The target was the beta-lactamase-inhibitor-like PepSY-like domain-containing protein of Deminuibacter soli, or possibly one domain of it, and the binder was a nanobody, numbered sequentially along its chain. All structures and outcomes were computed by prediction, and none was measured in an experiment.

Target: MTTAAFADGKVNAKALNHFKTNFKNAEGVEWKNNADYTRASFTWNNQHMEVFYDENGEILASSRAITLKELPINAQAKLDGKYSEYTATEAIELNSEKDGMSYYVSLVKDNTKLVLQIATDGSMSIFKKSHL

Starting design: QVQLVETGGGSVQAGDSLTLSCAASERTFSSYNVGWYRQVPGKEREPVAALFAISGSANYADSVEGRFTISRDNAKNTMYLRMSSLKPEDTAVYYCAAIRESIFGPPYTYWGQGTQVTVSS

Predicted structure:
């Protein structure tokens, strides 16, 4: 079985098998691929999730959508202070096989989008900055 | 895949009010950011209002702030745009959108087919 068939928009068969086994009753499932991973985006138990698979169908990372109140308390304070002029558009909890747990928050102000990476101790760094 | 259907457009006089509705097919609609956009022929589609699921916050284009209100009823999988004090320059096709953000890739954006709003002076 060749990876070329999967690069033409088909889902990696190993990832699909793992997904069907582990996320029963998932709704709204969308698959996207790039050079580095196969991604499933879906709703499971009324919570938006993403799962990232390598070429062997092994999980690299998983995320769940969270509220801002689920962030470490000192990160919440920083958002209310330093980033008070930004509007949050998404927050997730990420569990990476390599790096463990972290959080990401998307913020917008005017034509600027920031994505902050937040560690479990609440420390922050800019993960991505873009002009809209 | 989310399907969106706009209703409530029509022709009105300047100063009138209209409420647009957007019904969604997806029962997980509450997890999406939602918005209204409008387009005048020959111009790019422009944002009008957005409502963010994470915070419940709304943002508005400067040209409509104070006159338009976006809201949603998650139990009915429906969002609304209440437009008051309508002006001729509000004439456009109005589109609803549902957006599922992704930190690590492109967002998933779903559009309705649009509803015409015409405001006569």

The nanobody sat mainly on the target's strands. In CDR1, R27 formed a salt bridge with target E27, and N33 hydrogen-bonded to the target's T89 backbone. In CDR2, F52 lay against target T87 and T89, and I54 against target L68 and A88 to A91. CDR3 made polar contacts through R100, E101, S102, Y108 and Y110, while I103 and F104 covered a hydrophobic patch around target I92. The starting design served as the first working design.

## Candidate 1: R100V/Y108K

R100V/Y108K sharply decreased predicted affinity, and no reliable binding pose emerged. R100 had hydrogen-bonded to target G28 and T43, and Y108 to target R39. Valine lacks arginine's reach and polarity, and lysine may have been repelled by R39, but the two effects were not separated.

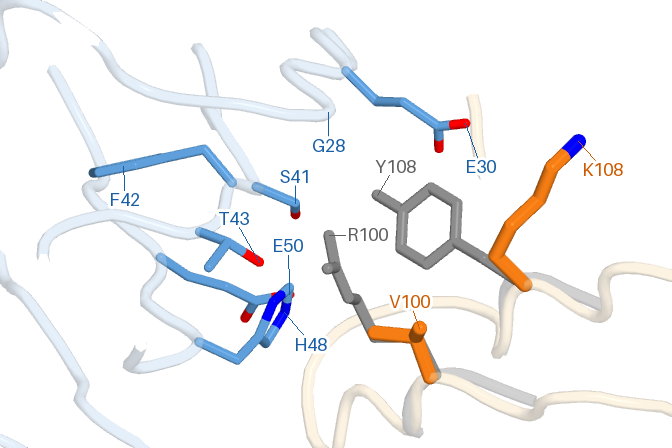
R100V/Y108K near target G28, T43 and H48, with old side chains gray, new ones orange and target residues blue. Each close-up shows one of several predicted models, with close polar atoms joined by dashes; the description keeps to bonds found in a majority of the models.

## Candidate 2: A53W

A53W strengthened the modelled interaction and entered the working design. Alanine had made no consistent contact, whereas tryptophan reached target A65 and hydrogen-bonded to target E90, probably filling unused space beside CDR2. Binder R100 also gained a salt bridge with E90, although binder R27 lost its own with target E27.

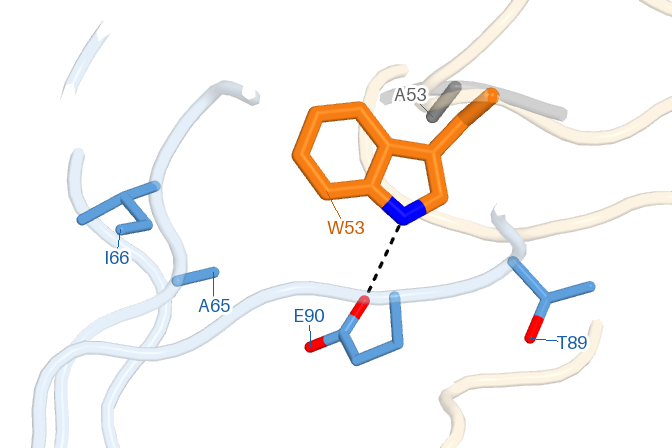
A53W with target A65, I66, T89 and E90.

## Candidate 3: N33K/S55D

N33K/S55D was predicted to destabilize the complex severely, leaving its arrangement uncertain. N33 had bonded to the target's T89 backbone, while S55 had only grazed target T87 and A88. Either new charge may have been hard to accommodate so near the target's strand.

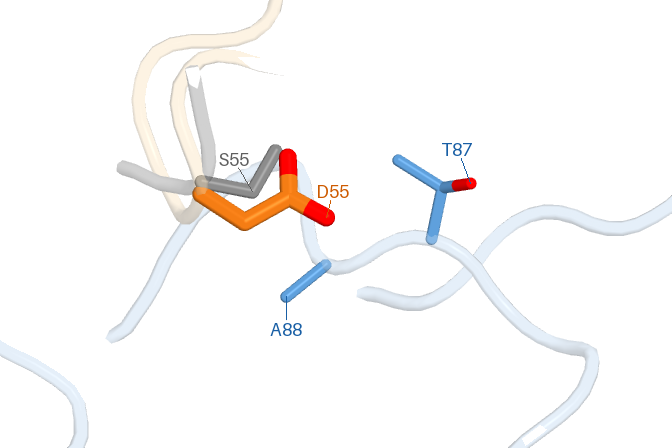
S55D near target T87 and A88, with the variant laid onto the earlier pose.

## Candidate 4: I54V/F104Y

I54V/F104Y increased predicted affinity, and both mutations were carried forward. V54 kept all of isoleucine's partners with less bulk. Binder Y104 still touched target F52 and L94 but exchanged target I92, Y104 and F127 for A61. Binder Y32 gained contact with target H48, and W53 with target I66. Neither mutation could be credited alone.

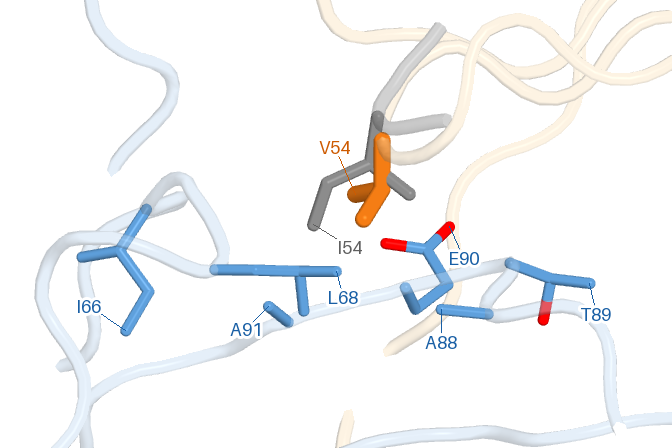
I54V with target L68 and A88 to A91.

## Candidate 5: S31D/Y32L

S31D/Y32L scored far below the working design. D31 gained a hydrogen bond to the backbone of target H48, but L32 lost tyrosine's contact with that residue, and binder R100 lost its salt bridge with target E90. The new bond apparently did not offset these losses.

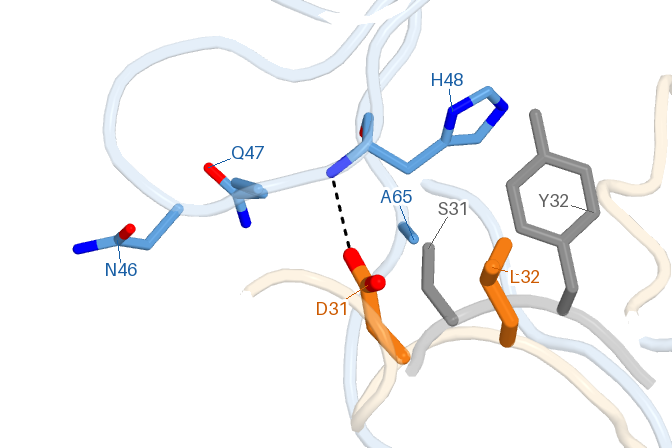
S31D/Y32L with target N46, Q47, H48 and A65.

## Candidate 6: S102Y/Y108N

With S102Y/Y108N, the modelled interaction became much weaker and the pose shifted. S102 and Y108 had each hydrogen-bonded to target R39 and E50, and both replacements bonded to target E30 instead. N108 also lacked the ring that had covered target S41 and H48. Disruption of this polar network was a plausible cause.

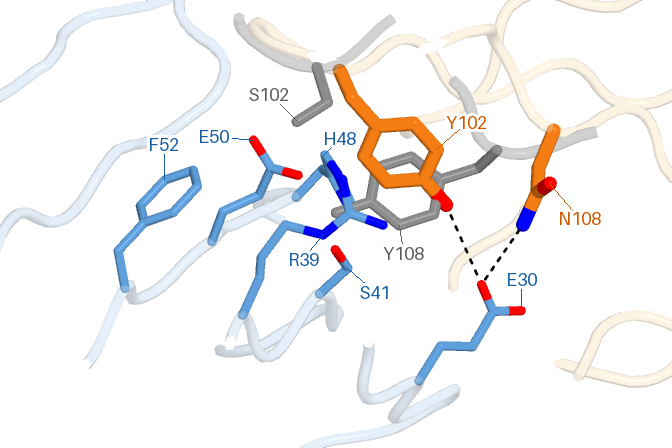
S102Y/Y108N with target E30, R39, S41, H48 and E50.

## Candidate 7: E101V

E101V caused a large fall in predicted affinity. Glutamate had formed a salt bridge with target K113, a hydrogen bond to target S106 and a backbone bond to target E90. Valine merely touched target E90 and I92. Those polar bonds seemed to outweigh any repulsion between the two glutamates.

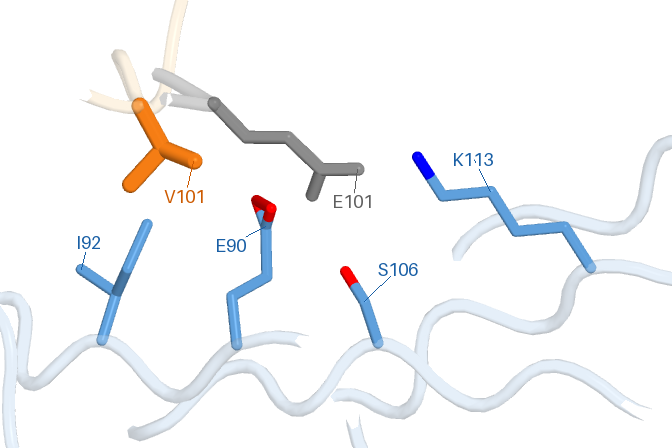
E101V with target E90, I92, S106 and K113.

## Candidate 8: E101D/G105N

E101D/G105N was expected to be a much weaker binder, and its pose moved. D101 kept the salt bridge with target K113 and bonded to target T89, but lost the bonds to target S106 and E90. N105 added a hydrogen bond to target R39, which glycine had only brushed. The shorter acid or the loss of glycine's flexibility may have distorted CDR3.

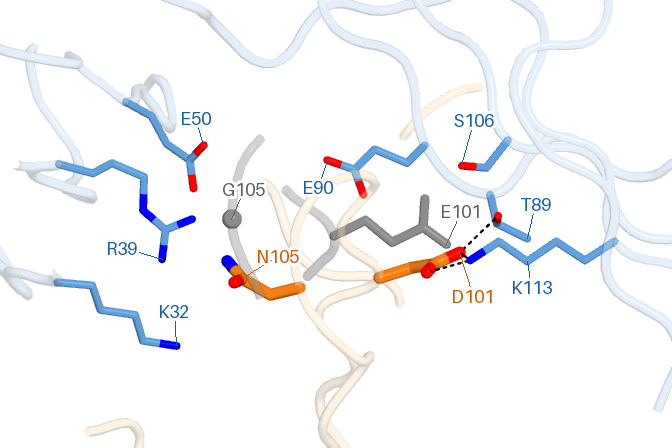
E101D/G105N with target R39, T89, E90, S106 and K113.

## Candidate 9: F52W

F52W greatly weakened the modelled interaction. Tryptophan met target T87 and T89 just as phenylalanine had, so local contacts did not explain the result. In CDR3, E101 lost its bond to target S106 and I103 its contact with target F127, suggesting that the larger ring disturbed the fit elsewhere.

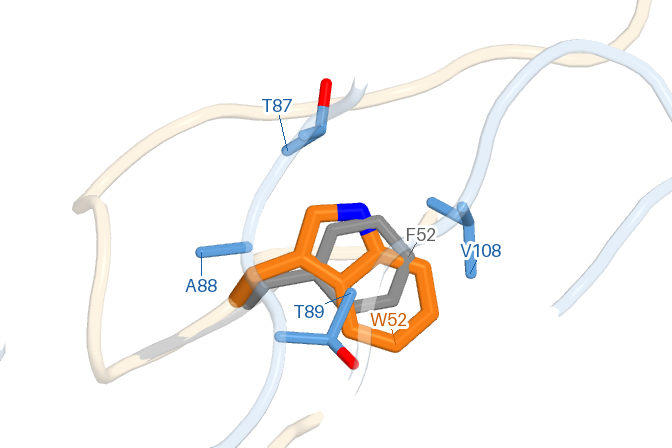
F52W with target T87, A88, T89 and V108.

## Candidate 10: E101G

E101G decreased predicted affinity. Glycine gave up the side-chain bonds to target S106 and K113 but retained the backbone bond to target E90. That surviving bond may explain why the penalty was smaller than with valine.

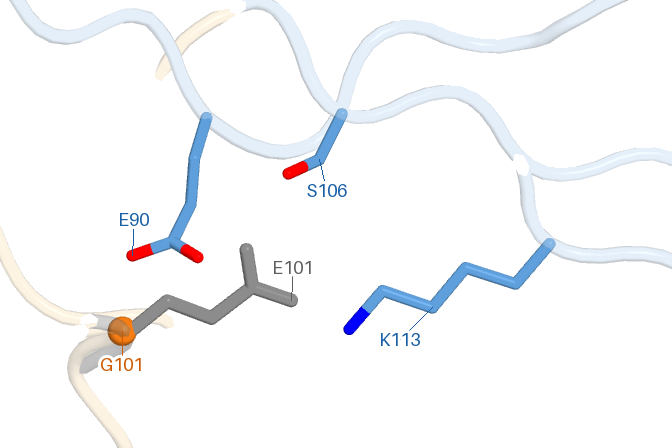
E101G with target E90, S106 and K113.

## Candidate 11: F52M/Y108F

F52M/Y108F scored well below the working design, a large drop. M52 preserved the contacts with target T87 and T89. F108, lacking a hydroxyl, lost the hydrogen bonds to target R39 and E50 and rested against target E30 instead. This suggested a role for the hydroxyl, though methionine may have contributed.

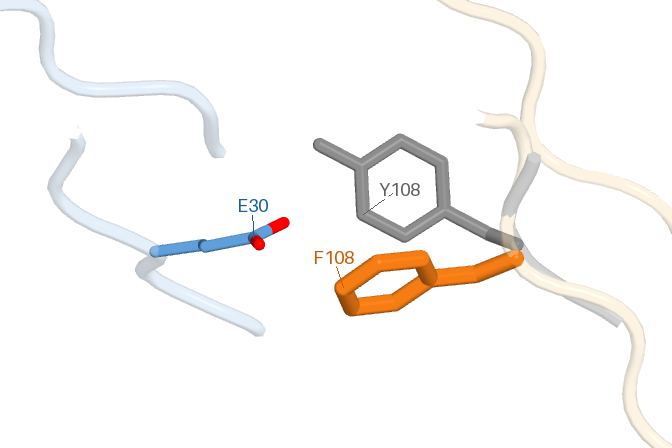
Y108F near target E30, with the old binder laid onto the new pose.

## Candidate 12: F52Y/V54A

F52Y/V54A was predicted to stabilize the complex and became the working design. Y52 stayed against target T87 and T89. A54 shed most of valine's contacts but formed a backbone-to-backbone hydrogen bond with target L68, while W53 gained target T67. The smaller residue may have let CDR2 settle closer, although its effect was not isolated.

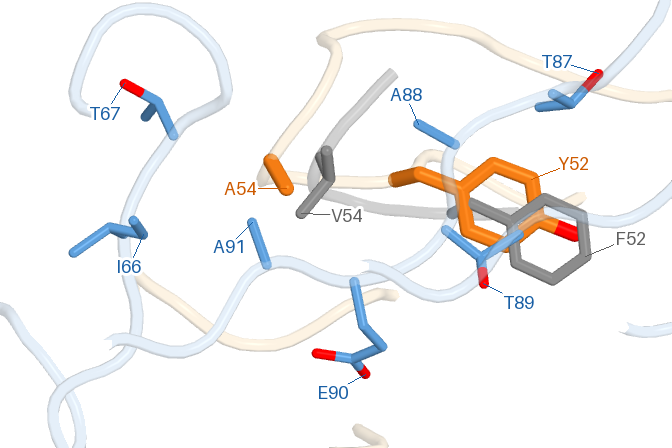
F52Y/V54A with target I66, T67 and T87 to A91.

## Candidate 13: N33T/S55V

Predicted affinity dropped steeply with N33T/S55V, and the binder shifted. T33 kept the bond to the target's T89 backbone but lost that to target E90. V55 still touched target L68 and A88 but lacked serine's bond to the A88 backbone. Either missing bond could have loosened the pose.

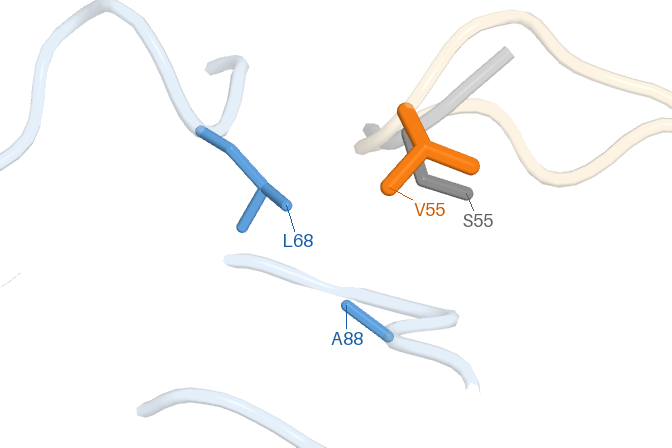
S55V with target L68 and A88.

## Candidate 14: S55R

S55R weakened the modelled interaction. Arginine lay along target L68, T87 and A88 without reproducing serine's hydrogen bond to the A88 backbone, and binder Y52 lost contact with T87. A small hydroxyl-bearing side chain appeared to suit this spot better.

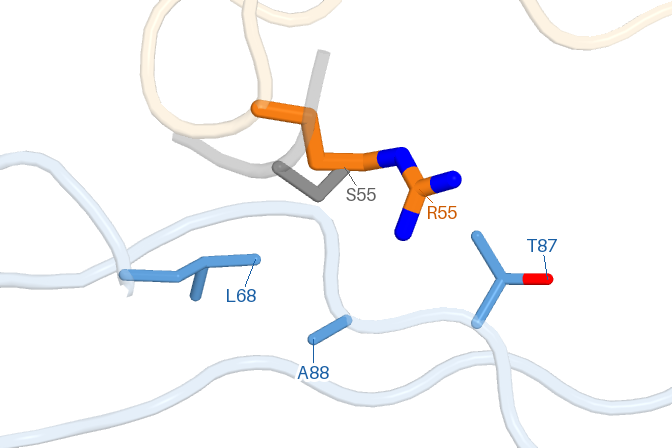
S55R with target L68, T87 and A88.

## Candidate 15: E101V

E101V, now on the updated working design, was predicted to destabilize the complex greatly. The pose shifted, and valine's backbone bonded to target H48 instead of E90. The links to target S106 and K113 again disappeared, supporting a need for glutamate here.

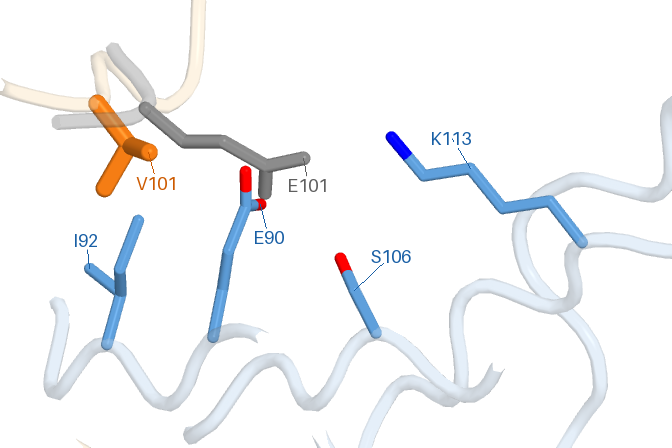
E101V with target E90, I92, S106 and K113.

## Candidate 16: Y52K/I103S

Y52K/I103S was expected to bind far more weakly, and no dependable pose was found. Y52 had covered target T87 and T89, and I103 had nestled among target F52, I92, L94 and Y104. Serine probably left that hydrophobic patch unfilled, while lysine put a charge in place of a ring.

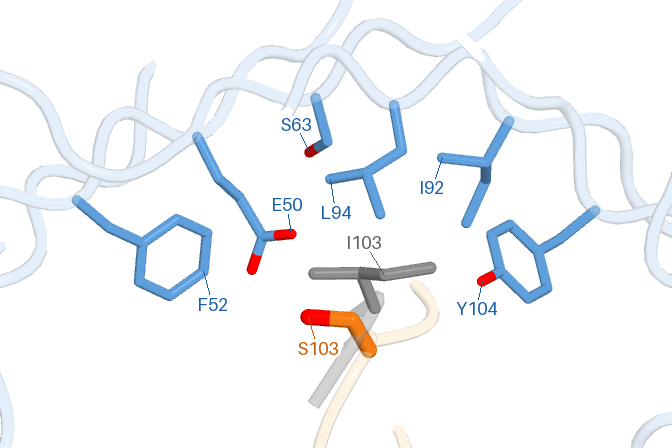
I103S near target F52, I92, L94 and Y104, with the variant laid onto the earlier pose.

## Candidate 17: A54L/Y108S

A54L/Y108S scored below the working design. L54 touched more of the target, including T67 and A88 to A91, but lost the backbone bond with target L68. S108 only skimmed target R39 and E50, to which tyrosine had hydrogen-bonded. The broader leucine contact apparently did not compensate.

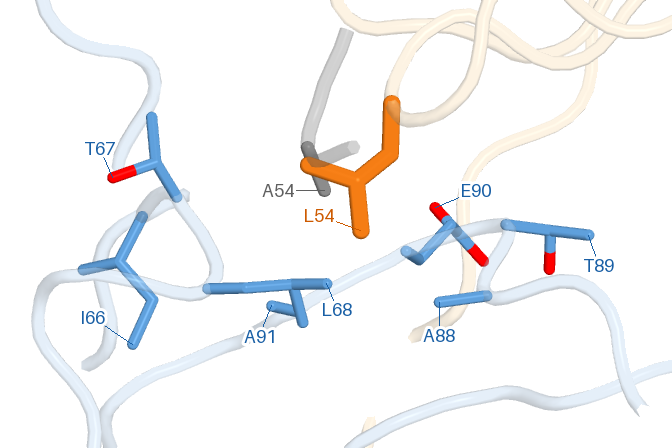
A54L with target T67, L68 and A88 to A91.

## Overall design and target preferences

The best design was candidate 12, carrying F52Y/A53W/I54A/F104Y relative to the start. Its predicted affinity was far above that of the starting design, and its interface was modelled with confidence.

Final design: QVQLVETGGGSVQAGDSLTLSCAASERTFSSYNVGWYRQVPGKEREPVAALYWASGSANYADSVEGRFTISRDNAKNTMYLRMSSLKPEDTAVYYCAAIRESIYGPPYTYWGQGTQVTVSS

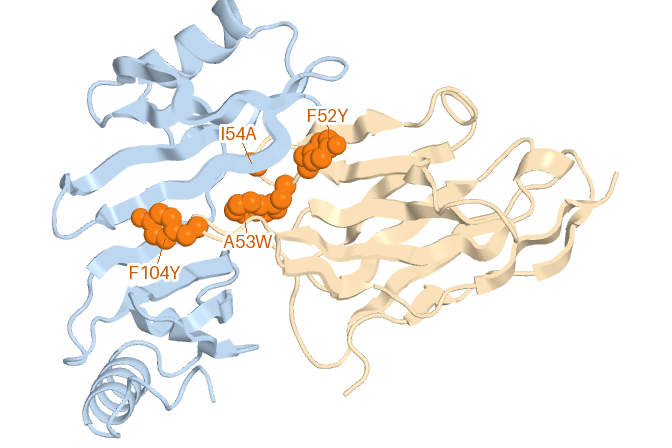
The final complex, with the target pale blue, the binder pale orange and side chains differing from the start as orange spheres.

In CDR2, the predictions favored tryptophan at 53 against target A65 to T67, the only gain traced to a single mutation. Around it they favored a single aromatic ring at 52, a small residue at 54 beside target L68, and serine at 55 bonding to the target's A88 backbone.

In CDR3, they favored glutamate at 101 reaching target S106 and K113. Paired mutations gave less direct support for arginine at 100 near target E90, a hydrophobic side chain at 103 on the patch around target I92, and S102 and Y108 at the target's R39/E50 pair. The same caution applied to CDR1, where Y32 met target H48 and N33 bonded to target T89 and E90.

The predictions disfavored tryptophan at 52, arginine at 55 and each replacement of E101, as well as every pair that removed Y108. Broader nonpolar contact generally did not make up for losing these hydrogen bonds and salt bridges.